User: This minibinder is designed against a RidA family protein from an unclassified Chloroflexota bacterium. How does it sit?

Target: MITRQESRHVITGHESKLDGKPAYSSAVVAGGTIYLAGATSGRDAAGNVVGRGDIEAQTIAVFESLKSTLAATHATFADLTKITVLATKLEYRAKIGEVRSRYIPQPPPASTFMVVSSLADPEFLVEIEGIAVVSAKA

Starting binder: QSIKELKNEALKIAKDVGFEPKVLKRIERRIRASNSYEILLKWYEKLRRAFAFPDTDEEPFKDI

Co-folded model of the target and the binder:
Amino acid sequence: MITRQESRHVITGHESKLDGKPAYSSAVVAGGTIYLAGATSGRDAAGNVVGRGDIEAQTIAVFESLKSTLAATHATFADLTKITVLATKLEYRAKIGEVRSRYIPQPPPASTFMVVSSLADPEFLVEIEGIAVVSAKA
Amino acid sequence: QSIKELKNEALKIAKDVGFEPKVLKRIERRIRASNSYEILLKWYEKLRRAFAFPDTDEEPFKDI
């Protein structure tokens, strides 16, 4: 769902909820910039982590989620200027990079990669956030 | 990307920008009437910018 609040658009419906309400926006669009919430592989209808134990499956799910959120903001991966990649093990870096190359065209966005002790669920292996920019000039 | 696909994408963005109803109806009519890829691409890019810069008023769309 897209709502307009004065000088920005707020996208919801792709994010986790708290007490039946979104705890954060999936994206915020303001001043030509799209701020993307961090995406994980999420959970299926049974509550199981999608791609449990499988870094490739989780990374694909992450990029499909980002693709959906970008589409809701009328943008694509070509509009990305920055990503931050959070992984739970250094050994995941190579596979994450391989999957990323299937989605993000050249030239790539600026990138940070770091290893964290845990994400919001210990079974999430990867989370990626991003920033996209739409030019003011034609 | 086909003329039909580009037209549909432009119409989707137009509905999300937040135009007043009369302005939106005029924009949609012009998009639907176009059979020019070049004109539709101009509509698409202009609407993407309008969405991304939500405080932009409707004046930029009077020339298309």

Model: Every structure and change in binding here is predicted, not measured. Binder helix 1 rests I13 and D16 against target H74. Helix 3 supplies R48, which pairs with target D79, and R49, F51, A52 and F53, which cover target H9, V29, G31, G32, T73, H74 and V134 to A138. The following loop reaches target S7 to H9.

Each round edits the parent sequence, the best design so far, which only an improvement replaces. Edited residues are the binder's; their partners are the target's.

User: The first round is V17P+F53Y. V17 grazes H9, and F53 lies against G31, G32, S135 and A136. Characterise the effect on binding.

Model: Unfavourable: predicted binding suffers. Y53 adds hydrogen bonds to the V134 and A136 backbone, while P17 makes no lasting contact. Proline may disturb helix 1, masking any benefit from tyrosine.

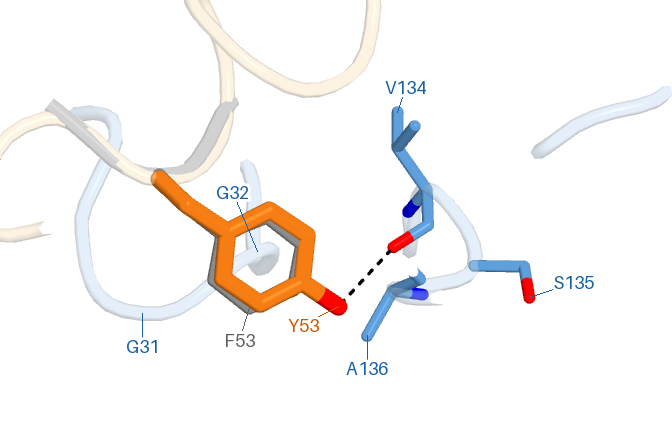
F53Y near G31, G32 and V134 to A136, with the old side chain gray, the new one orange and target residues blue. The close-ups each come from a single predicted structure, whose polar contacts are dashed; only those that persist from model to model count as bonds in the text.

User: Next is K12S+F51Y. K12 brushes H74; F51 touches V29, T73, H74 and H9, with a backbone hydrogen bond to the last. Tell me plainly whether this helps or harms.

Model: It helps, as modelled, and both edits are kept. Y51 trades H9 for R8, S12 still brushes H74, and binder G18 gains a backbone bond with target T3. Tyrosine plausibly suits this partly polar patch, though neither edit is isolated.

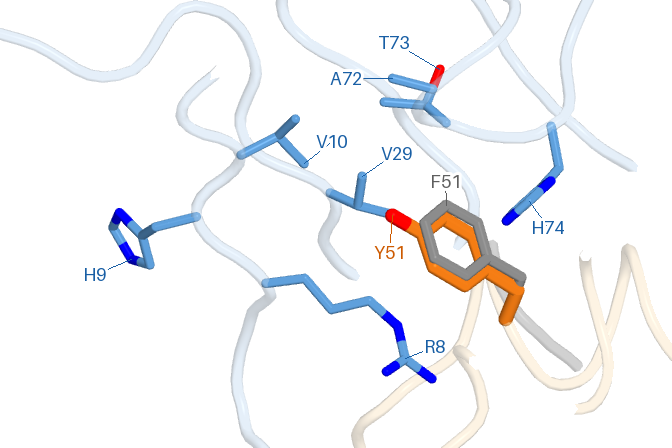
F51Y beside R8, H9, V29, T73 and H74.

User: L41 has no stable contact; P54 now touches Q5, S7 and R8, bonding backbone to backbone with Q5. With L41Q+P54M, would binding suffer?

Model: No, it is expected to improve, so both join the parent sequence. Q41 makes no lasting contact. M54 loses the backbone bond but adds E6, perhaps because a long, flexible side chain follows this stretch better. Binder residues 17 to 19 lose hold of target I2 and T3.

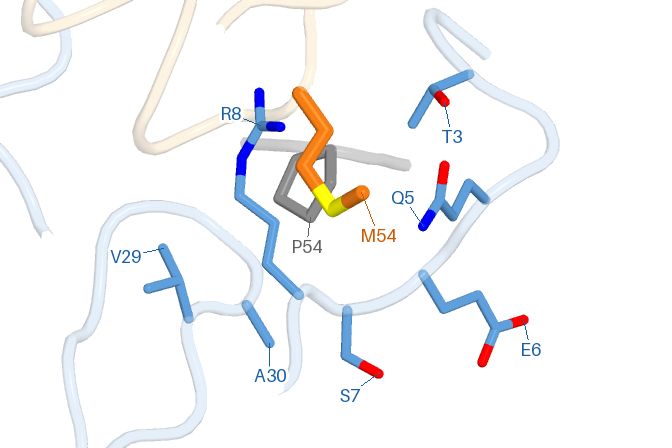
P54M along Q5, E6, S7 and R8.

User: Y51 touches R8, T73 and H74. A52 sits against G32 and V134, sharing a backbone bond with G32. What is the effect of Y51E+A52R?

Model: Strongly unfavourable in the prediction, with no reliable placement of the binder. Losing the ring and crowding alanine's niche could both contribute.

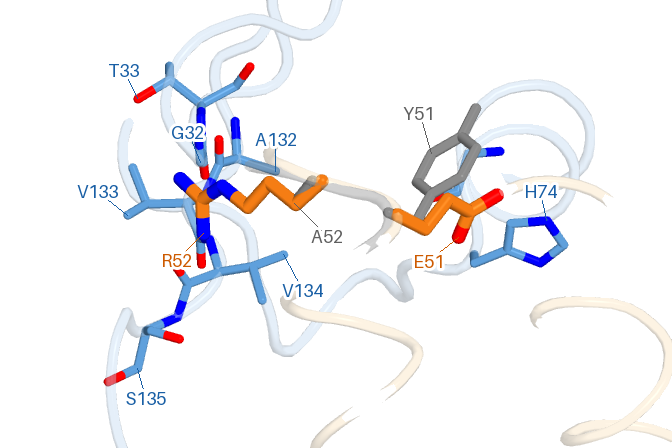
Y51E+A52R laid over the parent's pose, near G32, T73, H74 and V134.

User: I13 leans on H74, and F53 covers G31, G32, S135 and A136. Does I13L+F53A help or harm?

Model: It harms predicted binding greatly. L13 still meets H74, but A53 only skims G32. Glycines leave backbone exposed for a broad side chain to cover, and alanine is probably too small.

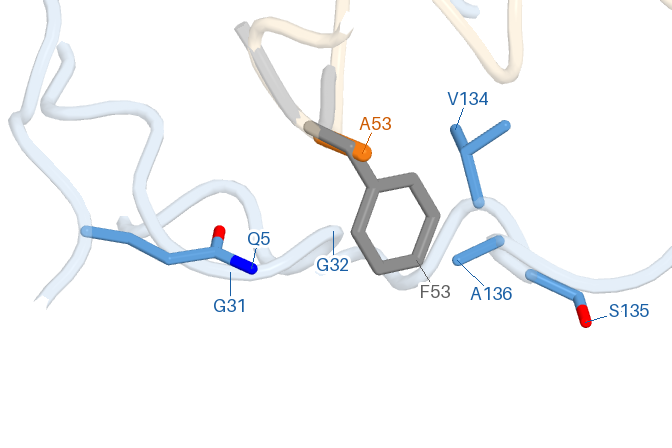
F53A facing G31, G32, S135 and A136.

User: V17 now makes a backbone hydrogen bond with R8. R48 bonds to the H74 backbone and forms a salt bridge with D79. Would binding suffer under V17I+R48L?

Model: Yes, severely, by prediction. I17 keeps its bond, but L48 merely touches V134, and binder D16 and R49 each lose some packing. Leucine cannot replace arginine's charge or hydrogen bonding, the likeliest cause.

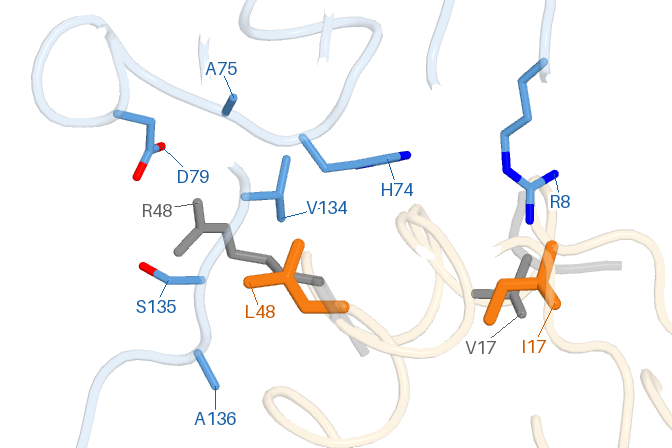
V17I+R48L with R8, H74, D79 and V134.

User: D16 hydrogen-bonds with R8 and H74 and rests on the latter; R49 runs along S135 to A138. Characterise D16N+R49Y.

Model: Unfavourable: computed binding weakens. N16 retains only the H74 bond, and Y49 reaches only S135 and A136. A new salt bridge between binder E45 and target K137 apparently does not compensate.

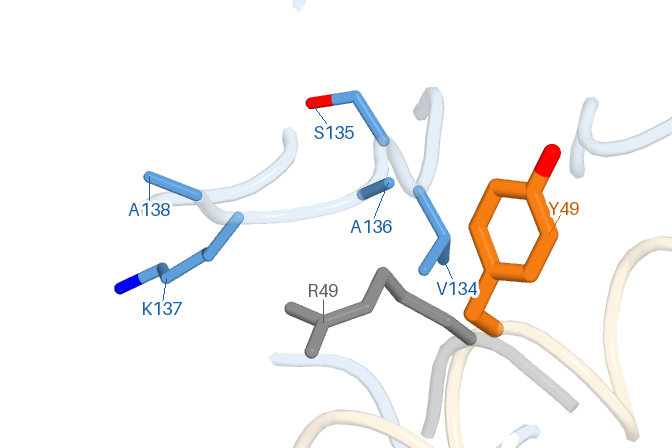
R49Y alongside V134 to A138.

User: Does V17I+F53M help or harm, given V17's bond to R8 and F53's cover of G31, G32, S135 and A136?

Model: It harms substantially in the model, and the binder shifts. I17 touches I2 instead, M53 keeps only G32, and binder M54 leaves target E6 and S7. Methionine may lack the breadth this surface needs.

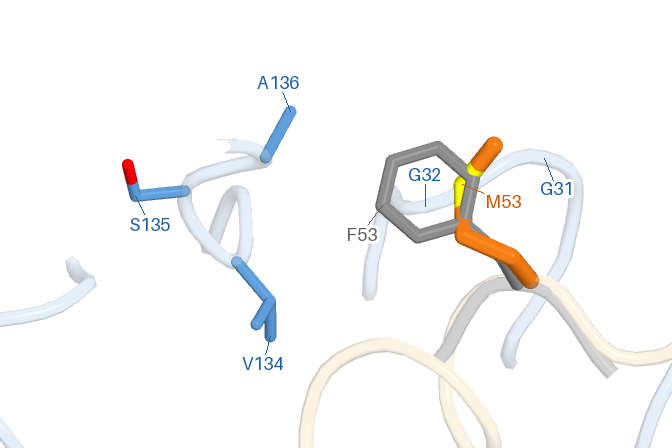
F53M near G31, G32, S135 and A136.

User: S12 hardly reaches H74, while Y51 contacts R8, T73 and H74. If S12L+Y51Q were made, would binding suffer?

Model: Yes, a steep fall is predicted, and the complex becomes uncertain. Losing the ring seems the likelier cause, since position 12 is peripheral.

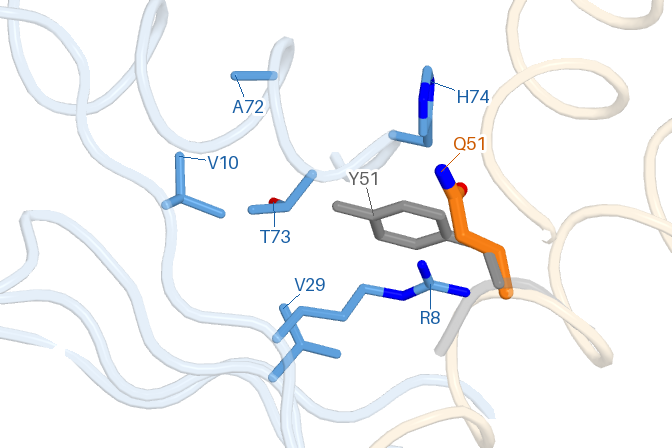
Y51Q laid over the parent's pose, near R8, V29, T73 and H74.

User: Y44 has no persistent contact, and F53 lies over G31, G32, S135 and A136. Characterise Y44K+F53R.

Model: Neutral: predicted binding is about unaltered, so the parent sequence stays. K44 makes no stable contact. R53 touches G32 and A136 and bonds to the G31 and V134 backbone, perhaps making up for the ring. Binder R49 loses target K137 and A138.

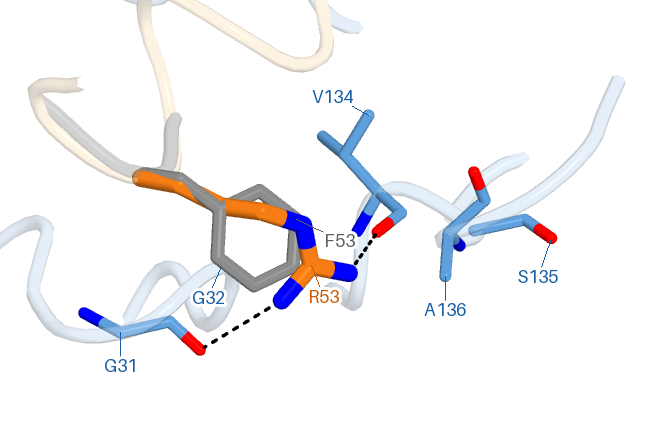
F53R beside G31, G32, V134 and A136.

User: R48 holds H74 and D79; Y51 meets R8, T73 and H74. Is R48Y+Y51K a help or a harm?

Model: A major harm, as computed, leaving no trustworthy arrangement. The salt bridge partner and the ring at 51 vanish together, so either could be responsible.

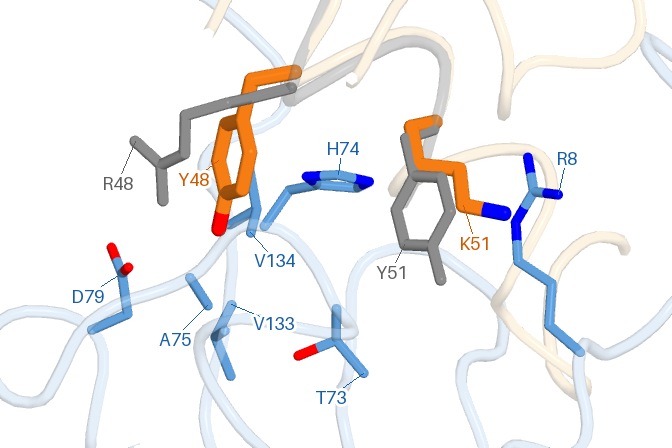
R48Y+Y51K laid over the parent's pose, near R8, T73, H74 and D79.

User: Y44K+F53Y changes that same non-contacting tyrosine and the ring over G31, G32, S135 and A136. Would binding suffer?

Model: No, predicted binding improves, and both edits carry forward. Y53 covers G31, G32 and A136 and bonds to the V134 backbone, while binder Y51 regains target V29. K44 still has no steady partner. Only position 53 differs from Y44K+F53R, so tyrosine beats arginine, probably by combining a ring with a hydrogen bond. That also casts suspicion on proline in the first round.

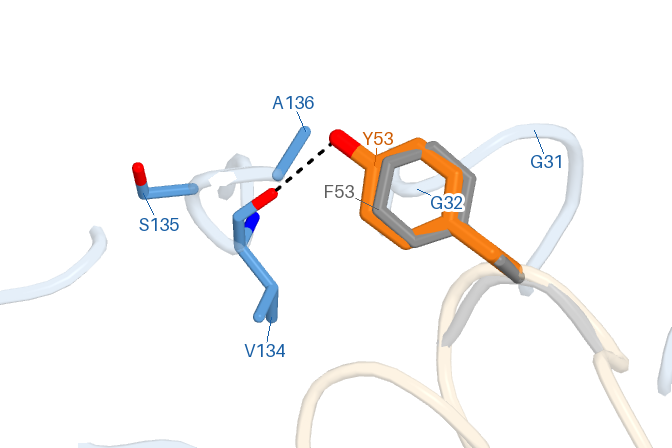
F53Y against G31, G32, V134 and A136.

User: I13 rests on H74, and A50 just grazes R8. What does I13H+A50Y do?

Model: It is very unfavourable in the model, which finds no convincing fit. Histidine may spoil the hydrophobic contact with H74; the contacts say little about Y50.

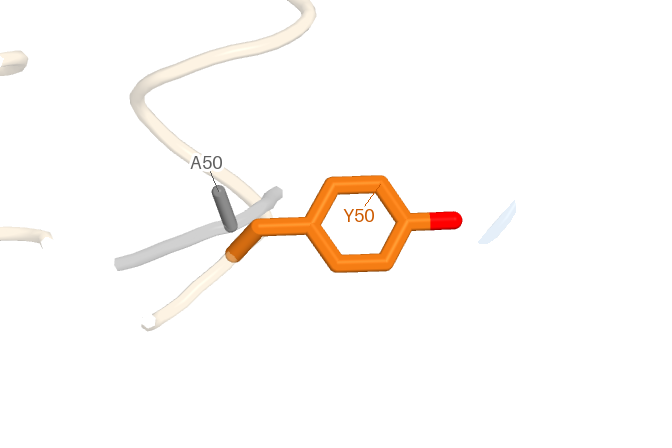
A50Y laid over the parent's pose, with no target residue close enough to draw.

User: Does I13S+Y53Q help or harm? I13 touches H74, and Y53 covers G31, G32 and A136 while bonding to V134.

Model: It harms heavily, by prediction, and the binder's position is unresolved. Both edits shrink packing surfaces, which plausibly loosens both helices from the target.

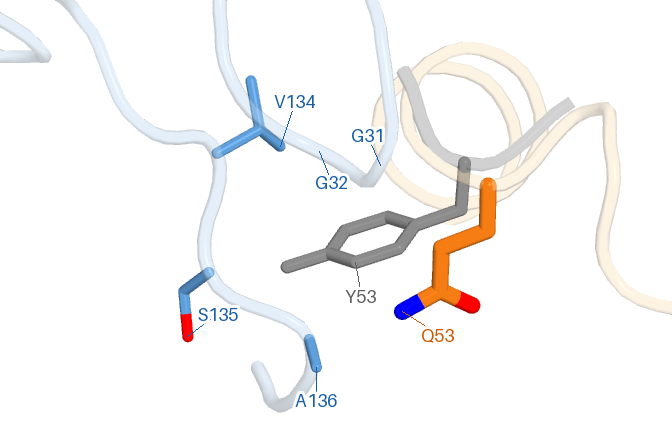
Y53Q laid over the parent's pose, near G31, G32, V134 and A136.

User: Y51 touches R8, V29, T73 and H74, and A52 nestles against G32 and V134. Would Y51D+A52D weaken binding?

Model: Yes, sharply, with no dependable complex predicted. Burying two carboxylates against largely uncharged surface is probably costly.

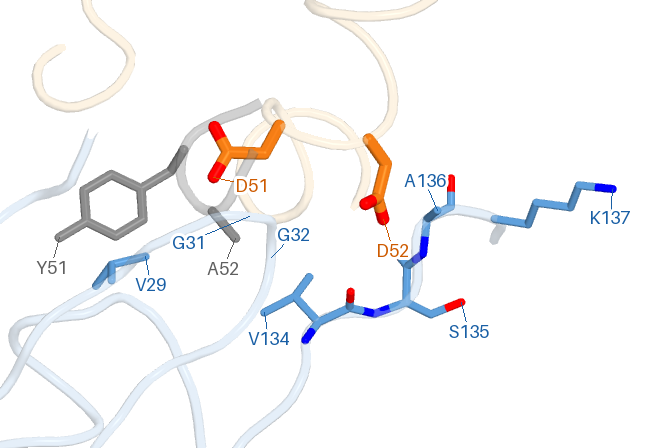
Y51D+A52D laid over the parent's pose, near V29, G32 and V134.

User: Characterise R48K+Y51R, which replaces the partner of H74 and D79 and the ring against R8, V29, T73 and H74.

Model: Highly unfavourable as computed, without a credible binding mode. Lysine keeps the charge but offers fewer hydrogen bonds, and R51 might repel target R8.

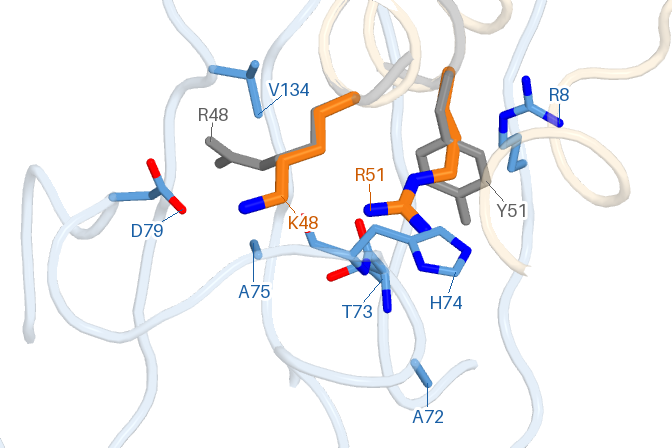
R48K+Y51R laid over the parent's pose, near R8, T73, H74 and D79.

User: S12 skims H74, and V17 has its backbone bond with R8. Does S12R+V17W help or harm?

Model: It harms modelled binding badly, and the docking is doubtful. Two much bulkier residues may keep helix 1 from settling.

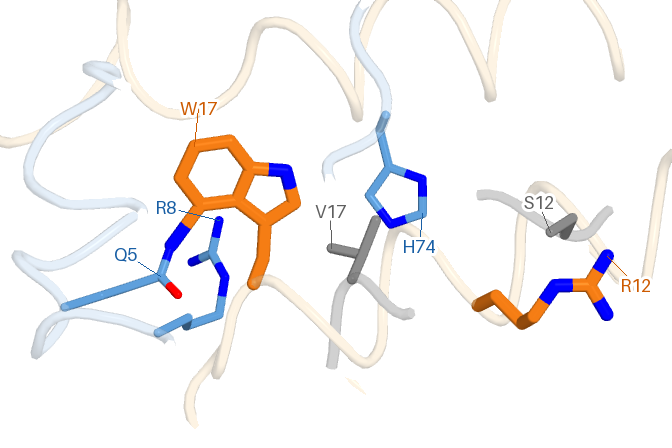
S12R+V17W with Q5, R8 and H74.

User: With S12 brushing H74 and A52 tucked against G32 and V134, would binding suffer from S12K+A52V?

Model: Yes, a large loss is expected. K12 still only brushes H74. V52 adds V29, but binder Y51 loses it, suggesting that the branched side chain crowds its neighbour.

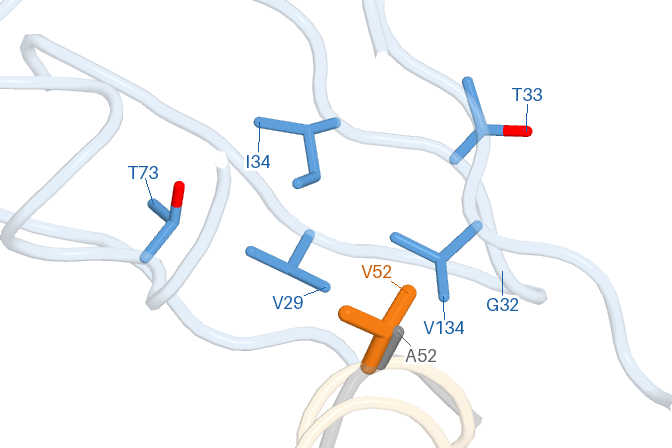
A52V among V29, G32, T73 and V134.

User: Which design comes out best, and what does this target want?

Model: The best carries K12S+L41Q+Y44K+F51Y+F53Y+P54M. It is predicted to bind far better than the start, with a confidently modelled interface.

Final binder: QSIKELKNEALSIAKDVGFEPKVLKRIERRIRASNSYEILQKWKEKLRRAYAYMDTDEEPFKDI

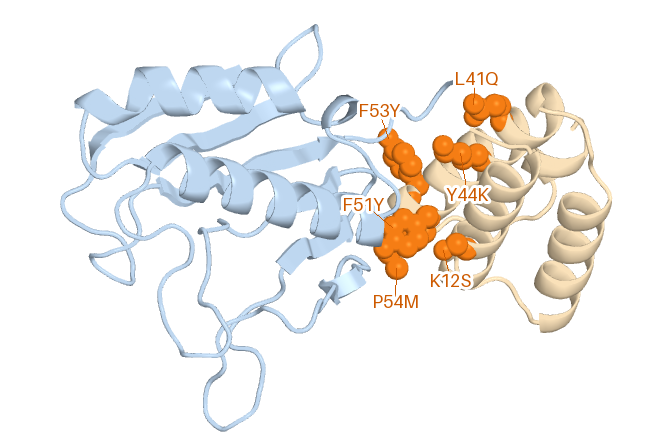
The final complex, with the target pale blue, the binder pale orange and changed side chains as orange spheres.

The predictions favour a core at the end of binder helix 3: R48 for target D79 and the H74 backbone, an aromatic ring at 51 against R8, V29, T73 and H74, a small alanine at 52 beside G32, and tyrosine at 53 to cover G31 and G32 and bond to V134.

Around that core, they favour binder I13 and D16 at target H74, V17 at R8, R49 along the target's tail, and M54 along E6 to R8. They argue against losing the ring at 51, enlarging 52, shrinking 53, replacing R48, or putting proline or great bulk at 17. Because the edits come in pairs, most of these individual preferences remain inferences.